# Fitting a nanobody to a Corallincola STAS/SEC14 domain

A protein surface that mixes hydrocarbon with acidic and amide side chains poses two demands. A binder must shield the greasy parts from water while giving any polar group it buries a new partner. The site considered here, on a STAS/SEC14 domain-containing protein from Corallincola, is such a surface, formed by a helix and the neighboring strands and loop. All structures and binding outcomes below are computational estimates, and none has been measured.

Target sequence: MEPHGYVELSWHDQLLTVIANESFNCEGIEQGVAQSVTAIEHRACDEFVRLEVLGEQVMTTRQGIELITAHYRWCLQHGAKAIAVVSPNANMFGHLFESLSVEPRFGIFKNQQQALVWLEQHLSTPSA

Starting nanobody: EVQLVESGGGLVQAGGSLRLSCVASGIIINKDLAAWYRQPPGNERDWVATIFRRAPFYADSVKGRFTVSRDNAKNTLYLQMNSLEPEDTATYYCWDLQNEIWGQGTLVTVSS

In silico complex, binder last:
């Protein structure tokens, strides 16, 4: 099946920003994960934080959620100090990412400024 | 004690431009995250723009018209405001995450 759904990735110092504005099938999630792995492996910094900016129409399958969940865990093992998901549908994503609810380095927000403040606080905290 | 002092406000006609400055006194301004907020008369304080390290972020209402920047050598945060509209009338405050403090604000009035 052809991939559906596209992400835009950008680096600013220690910030990886990922923007999505459409729905994803599993093939689209797999393509986005591959782009993300490449961006992280070629980064200039040791530690970073990740900002996911999700538009109102962003949705995916249950399998897609499992794939991105695994990728978020991979990021936390490969230099990410925190991951923030920003969405108008934050309550829905809270349910979808319930398995990450115990992870203090993962957060879901409706408000982008709150997410940025939270991410900076994690960057300022020394690594264990 | 840390102080943030905003300046550059004033009266400007719609379509005009202003540049606001925020100078930190007694400390180095937070190079990691600093922000501009505004409070329209009789309304709640609204977020305007944030600079996160070198990445700028903007509220939808000001995207494309406002530019946030920082000059570390001068310990100063800037807000360049272009294409001003009467709805931009507000007291503008800078905010520093590390010290969790606000300035006293600078008034911007945009007339028709």

Numbering runs sequentially along each chain and follows no antibody scheme. Mutations are always in the binder.

At the start, binder L33, W95 and L97 cover V117 on the target helix, while Y37, W47 and T50 hydrogen-bond to the target's Q113. In CDR2, F52 and F57 lie against a hydrophobic patch that includes target L15 and L116. The target's E120 has both an acid and a base nearby, binder D32 and R53.

## Candidate 1: F52->L and R53->Q

These two CDR2 mutations are predicted to diminish binding. F52 reaches target L15, L116, L119, E120 and L123, but the smaller leucine misses L119 and L123. Glutamine at 53 hydrogen-bonds to the backbone of target Q14 but cannot keep arginine's salt bridge with E120. Either loss could be responsible, and the starting design stays.

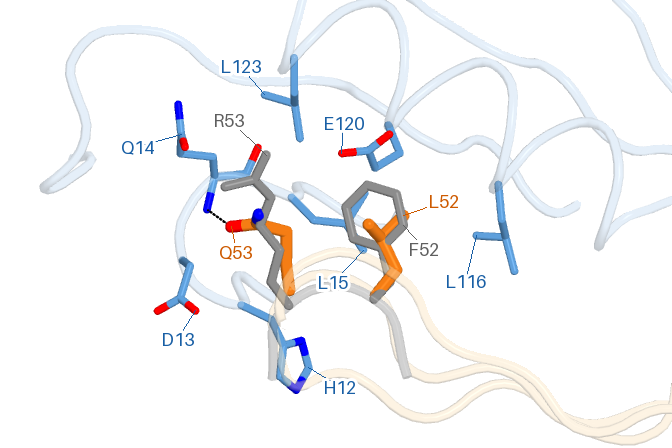
Binder mutations F52->L and R53->Q near target Q14, L15, E120 and L123, with old side chains gray, new ones orange and target residues blue. Here and below, any dashes link polar atoms that lie close in one sampled model; the text counts only contacts that most of the models share.

## Candidate 2: A35->L

This CDR1 mutation is expected to hurt binding severely. A35 only grazes target Q113, and with leucine the model finds no reliable binding arrangement. The larger side chain probably crowds the binder residues that hydrogen-bond to Q113, so alanine stays.

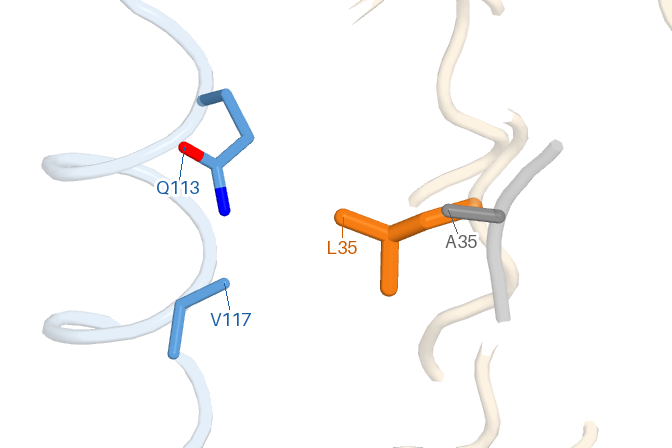
A35->L beside target Q113 and V117.

## Candidate 3: D32->E and R53->E

Placing glutamate at these CDR1 and CDR2 positions is predicted to be very damaging. No dependable complex emerges. Position 32 keeps its negative charge, while 53 turns from a salt-bridge partner of target E120 into another acid. Repulsion from E120 and nearby target D13 is a plausible cause, and neither mutation is kept.

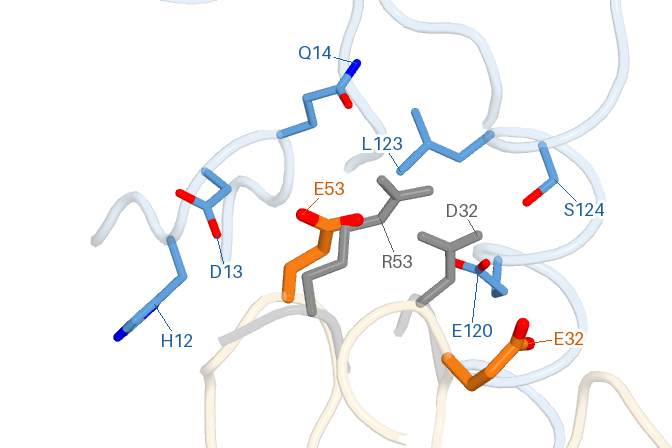
D32->E and R53->E near target D13, Q14 and E120.

## Candidate 4: N30->S and L97->K

Together, these mutations are predicted to boost binding. Position 30 in CDR1 has no lasting target contact in either form. In CDR3, lysine preserves leucine's contacts with target V117 and E120, reaches Q121, and forms a salt bridge with E120 as binder R53 loses its own.

Lysine's hydrocarbon stem and charged tip suit the border between a valine and a glutamate. That makes it the likelier contributor, although it is not tested alone. Both mutations enter the best design so far.

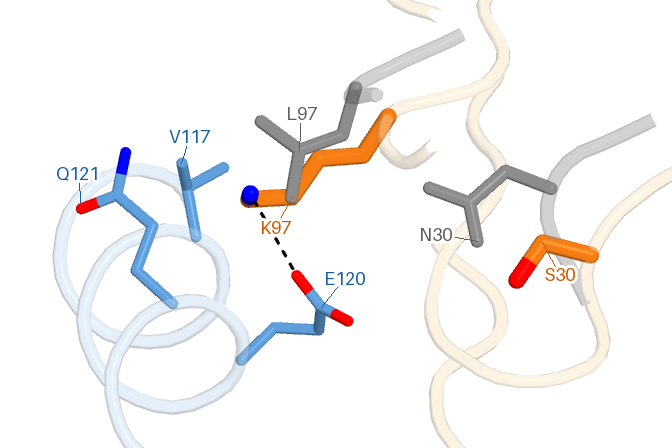
N30->S and L97->K, with target V117, E120 and Q121.

## Candidate 5: L33->W and F57->T

This pair is predicted to impair binding greatly. In the best design so far, L33 in CDR1 rests on target L116, V117 and E120, and F57 covers target L15, L51 and L116. The mutant cannot be placed with confidence. Tryptophan may overfill one space while threonine leaves the other exposed, and both are dropped.

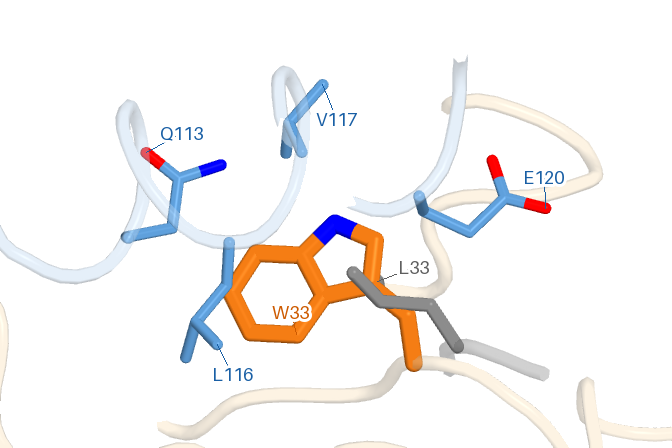
L33->W facing target L116, V117 and E120.

## Candidate 6: R54->S

Binding is predicted to improve with this single CDR2 mutation. Arginine's salt bridge with target D13 disappears, and serine only brushes target H12. Binder R53 also loses its hydrogen bond to target Q14, but F52 now reaches target V49.

An exposed salt bridge can be worth little, since water already satisfies both partners. A shorter side chain may instead let the loop settle closer to the hydrophobic patch. S54 joins the best design so far.

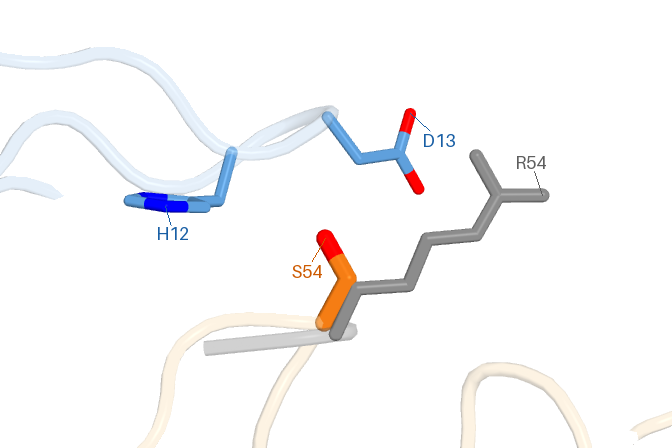
R54->S next to target H12 and D13.

## Candidate 7: F52->Y and S54->D

A large drop in binding is predicted for these mutations. Tyrosine hydrogen-bonds to target E120, including its backbone, but gives up phenylalanine's contacts with V49, L119 and L123. Binder L33 and K97 lose touch with E120, although R53 regains its salt bridge there.

The hydroxyl may pull the ring away from its greasy surroundings. Aspartate at 54 still just skims target H12, but adds an acid near target D13 and could share the blame. Neither is retained.

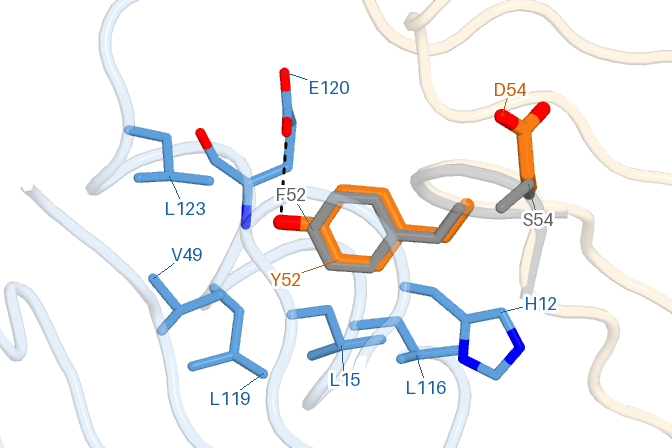
F52->Y and S54->D, with target H12, V49, L119, E120 and L123.

## Candidate 8: A55->N

Asparagine at this CDR2 position is expected to hurt binding badly. Alanine sits against target H12, whereas the mutant yields no trustworthy pose. A polar amide may be a poor substitute for that small nonpolar contact, or it may alter the loop's shape. A55 remains.

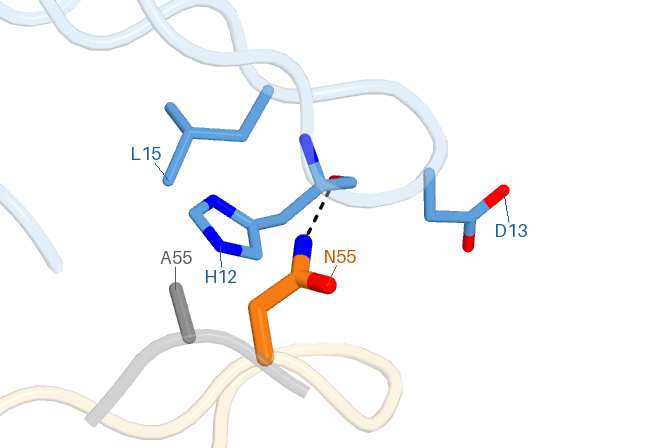
A55->N near target H12, D13 and L15.

## Candidate 9: K31->Y and L33->M

These CDR1 mutations are predicted to diminish binding sharply. Tyrosine turns a marginal contact with target D13 into a hydrogen bond, and methionine touches the same helix residues as leucine. Elsewhere, binder R53 recovers its hydrogen bond to target Q14, while F52 loses target V49 and K97 loses target Q121. These modest shifts do not explain so large a decline. The pair is discarded.

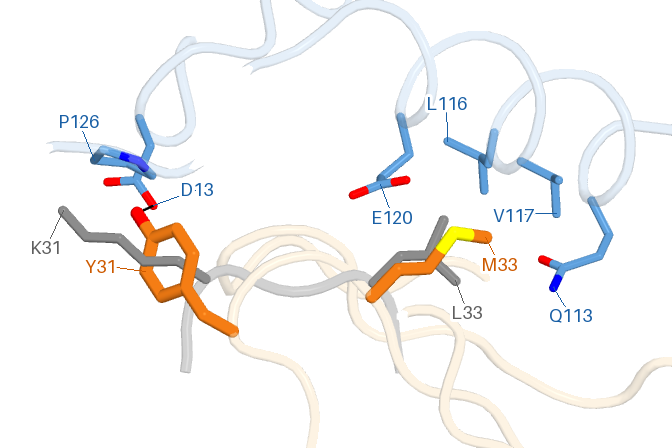
K31->Y and L33->M, with target D13, L116, V117 and E120.

## Candidate 10: T50->H and F57->V

The prediction for this CDR2 pair is heavily damaging. T50 normally hydrogen-bonds to target Q113 and touches L116, next to the surface covered by F57. With both replaced, no convincing complex forms in the model. Histidine may be too bulky and valine too short, but their effects cannot be separated. The best design so far is unchanged.

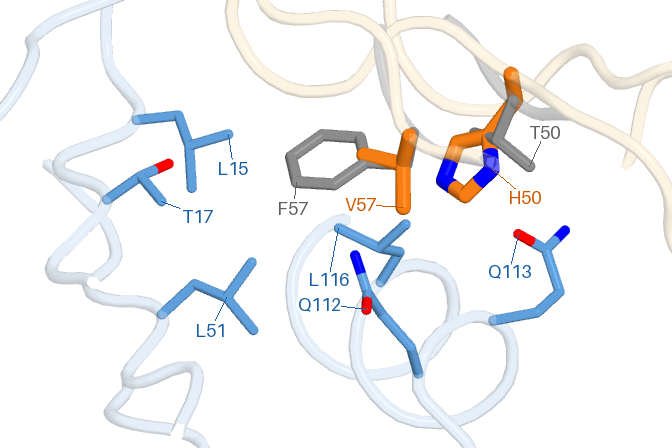
T50->H and F57->V, superimposed on the earlier design's pose, near target L15, L51, Q113 and L116.

## Candidate 11: L33->D and T50->I

This combination is expected to hurt binding greatly. Its position on the target becomes uncertain. Aspartate would put a negative charge against target L116 and V117, close to E120, and isoleucine lacks the hydroxyl that threonine offers target Q113. Either mismatch could be enough, and neither mutation carries forward.

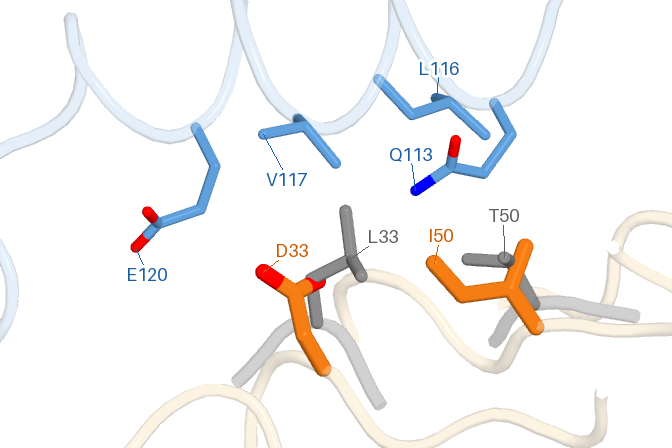
L33->D and T50->I facing target Q113, L116, V117 and E120.

## Candidate 12: K31->N and A55->Y

Predicted binding diminishes with these mutations. Asparagine loses the faint contact with target D13, while tyrosine rests against target H12 as alanine does. Binder R53 leaves D13 for target E120 and P126, F52 loses target V49, and K97 loses target Q121. Position 55 can evidently hold a ring, though perhaps only by shifting the loop. Both are set aside.

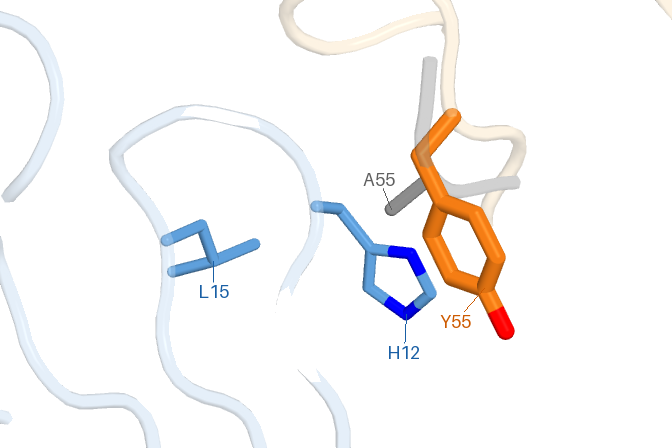
A55->Y beside target H12 and L15.

## Candidate 13: R53->L and A55->G

These substitutions are predicted to impair binding severely. R53 at this stage forms a salt bridge with target D13, whereas leucine merely lies against D13, Q14 and L15. Glycine nearly loses target H12, and binder K97 loses target Q121. A new hydrogen bond from binder S54 to D13 apparently cannot offset the missing charge and methyl group. R53 and A55 stay.

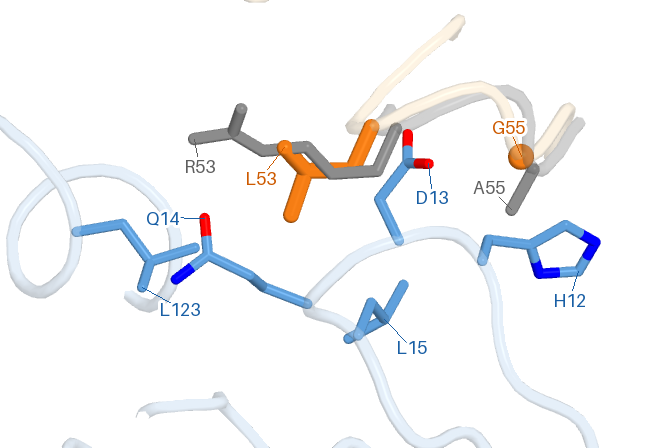
R53->L and A55->G near target H12, D13, Q14 and L15.

## Candidate 14: D32->H and A34->L

This CDR1 pair is predicted to be advantageous. Neither new residue makes a consistent target contact, but the acid that sat close to target E120 is gone. Binder R53 now forms a salt bridge with E120 and Q98 hydrogen-bonds to it, while K97 lets go of it. Binder S54 also settles against target H12.

Relief of charge repulsion is a reasonable explanation, though L34 might help by shaping the nanobody itself. Both mutations become part of the best design so far.

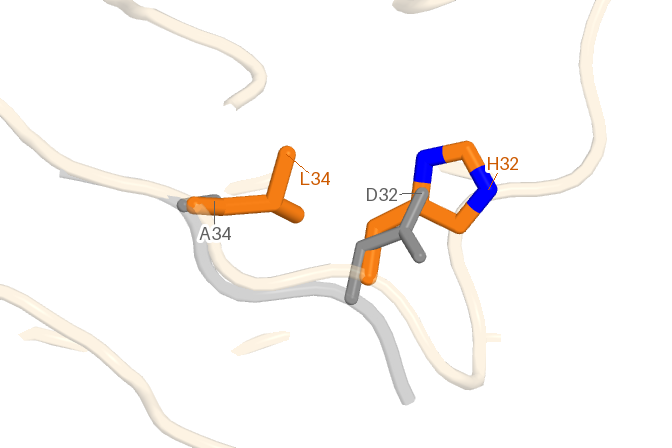
D32->H and A34->L, with no target residue near enough to be drawn.

## Candidate 15: R53->K

This conservative swap is predicted to impair binding. Lysine touches target D13 and L15 and hydrogen-bonds to Q14, but lacks arginine's salt bridge with E120. Binder K97 takes over that bridge, while F52 loses target V49, L116 and L119. Positive charge alone seems insufficient: arginine's reach and shape may help keep F52 seated. R53 is kept.

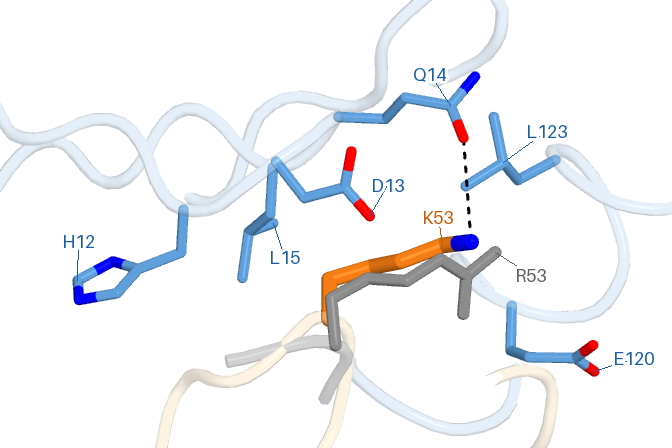
R53->K among target D13, Q14, L15 and E120.

## Candidate 16: I29->L and Q98->R

These mutations are expected to hurt binding. Position 29 in CDR1 stays clear of the target. In CDR3, arginine replaces glutamine's hydrogen bond to target E120 with a salt bridge, and hydrogen-bonds to target T125 and the backbone of E120 and L123. Binder H32 also engages E120.

However, binder R53 loses its bridge to E120, S54 loses its close fit with target H12, and K97 loses target Q121. The new arginine may compete with R53, though an effect of L29 cannot be excluded. Neither is adopted.

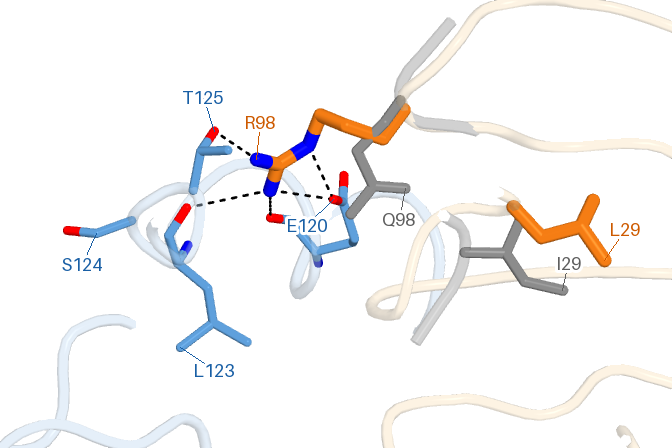
I29->L and Q98->R, with target E120, L123 and T125.

## What this target wants from a binder

The best design overall is candidate 14, carrying N30->S, D32->H, A34->L, R54->S and L97->K. It is predicted to bind far better than the starting nanobody, with a confidently modelled interface.

Final sequence: EVQLVESGGGLVQAGGSLRLSCVASGIIISKHLLAWYRQPPGNERDWVATIFRSAPFYADSVKGRFTVSRDNAKNTLYLQMNSLEPEDTATYYCWDKQNEIWGQGTLVTVSS

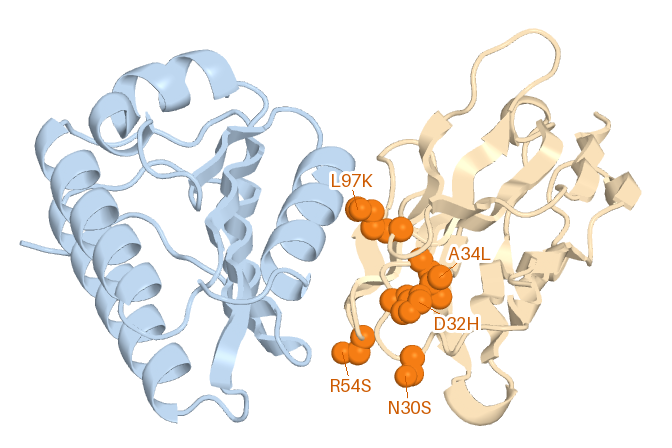
The whole final complex, with the target pale blue, the binder pale orange and side chains that differ from the start shown as orange spheres.

The predictions favor a closely fitted hydrophobic center. Binder F52 spans target L15, V49, L116, L119 and L123, F57 covers target L15, L51 and L116, and L33 and W95 meet target V117. Target Q113 takes hydrogen bonds from binder Y37, W47 and T50, with a small alanine at 35 nearby. Every candidate altering 33, 50, 52 or 57 fares worse, although each carries two mutations.

At the edge, the predictions favor binder R53 and Q98 as partners for target E120, and K97 along target V117 and Q121. Small S54 and A55 suit target H12, with serine also hydrogen-bonding to target D13.

They argue against acids near target E120 and D13, extra bulk at binder 35, and replacing A55. They also discourage adding hydrogen bonds or salt bridges at the expense of the hydrophobic fit or of existing polar pairings.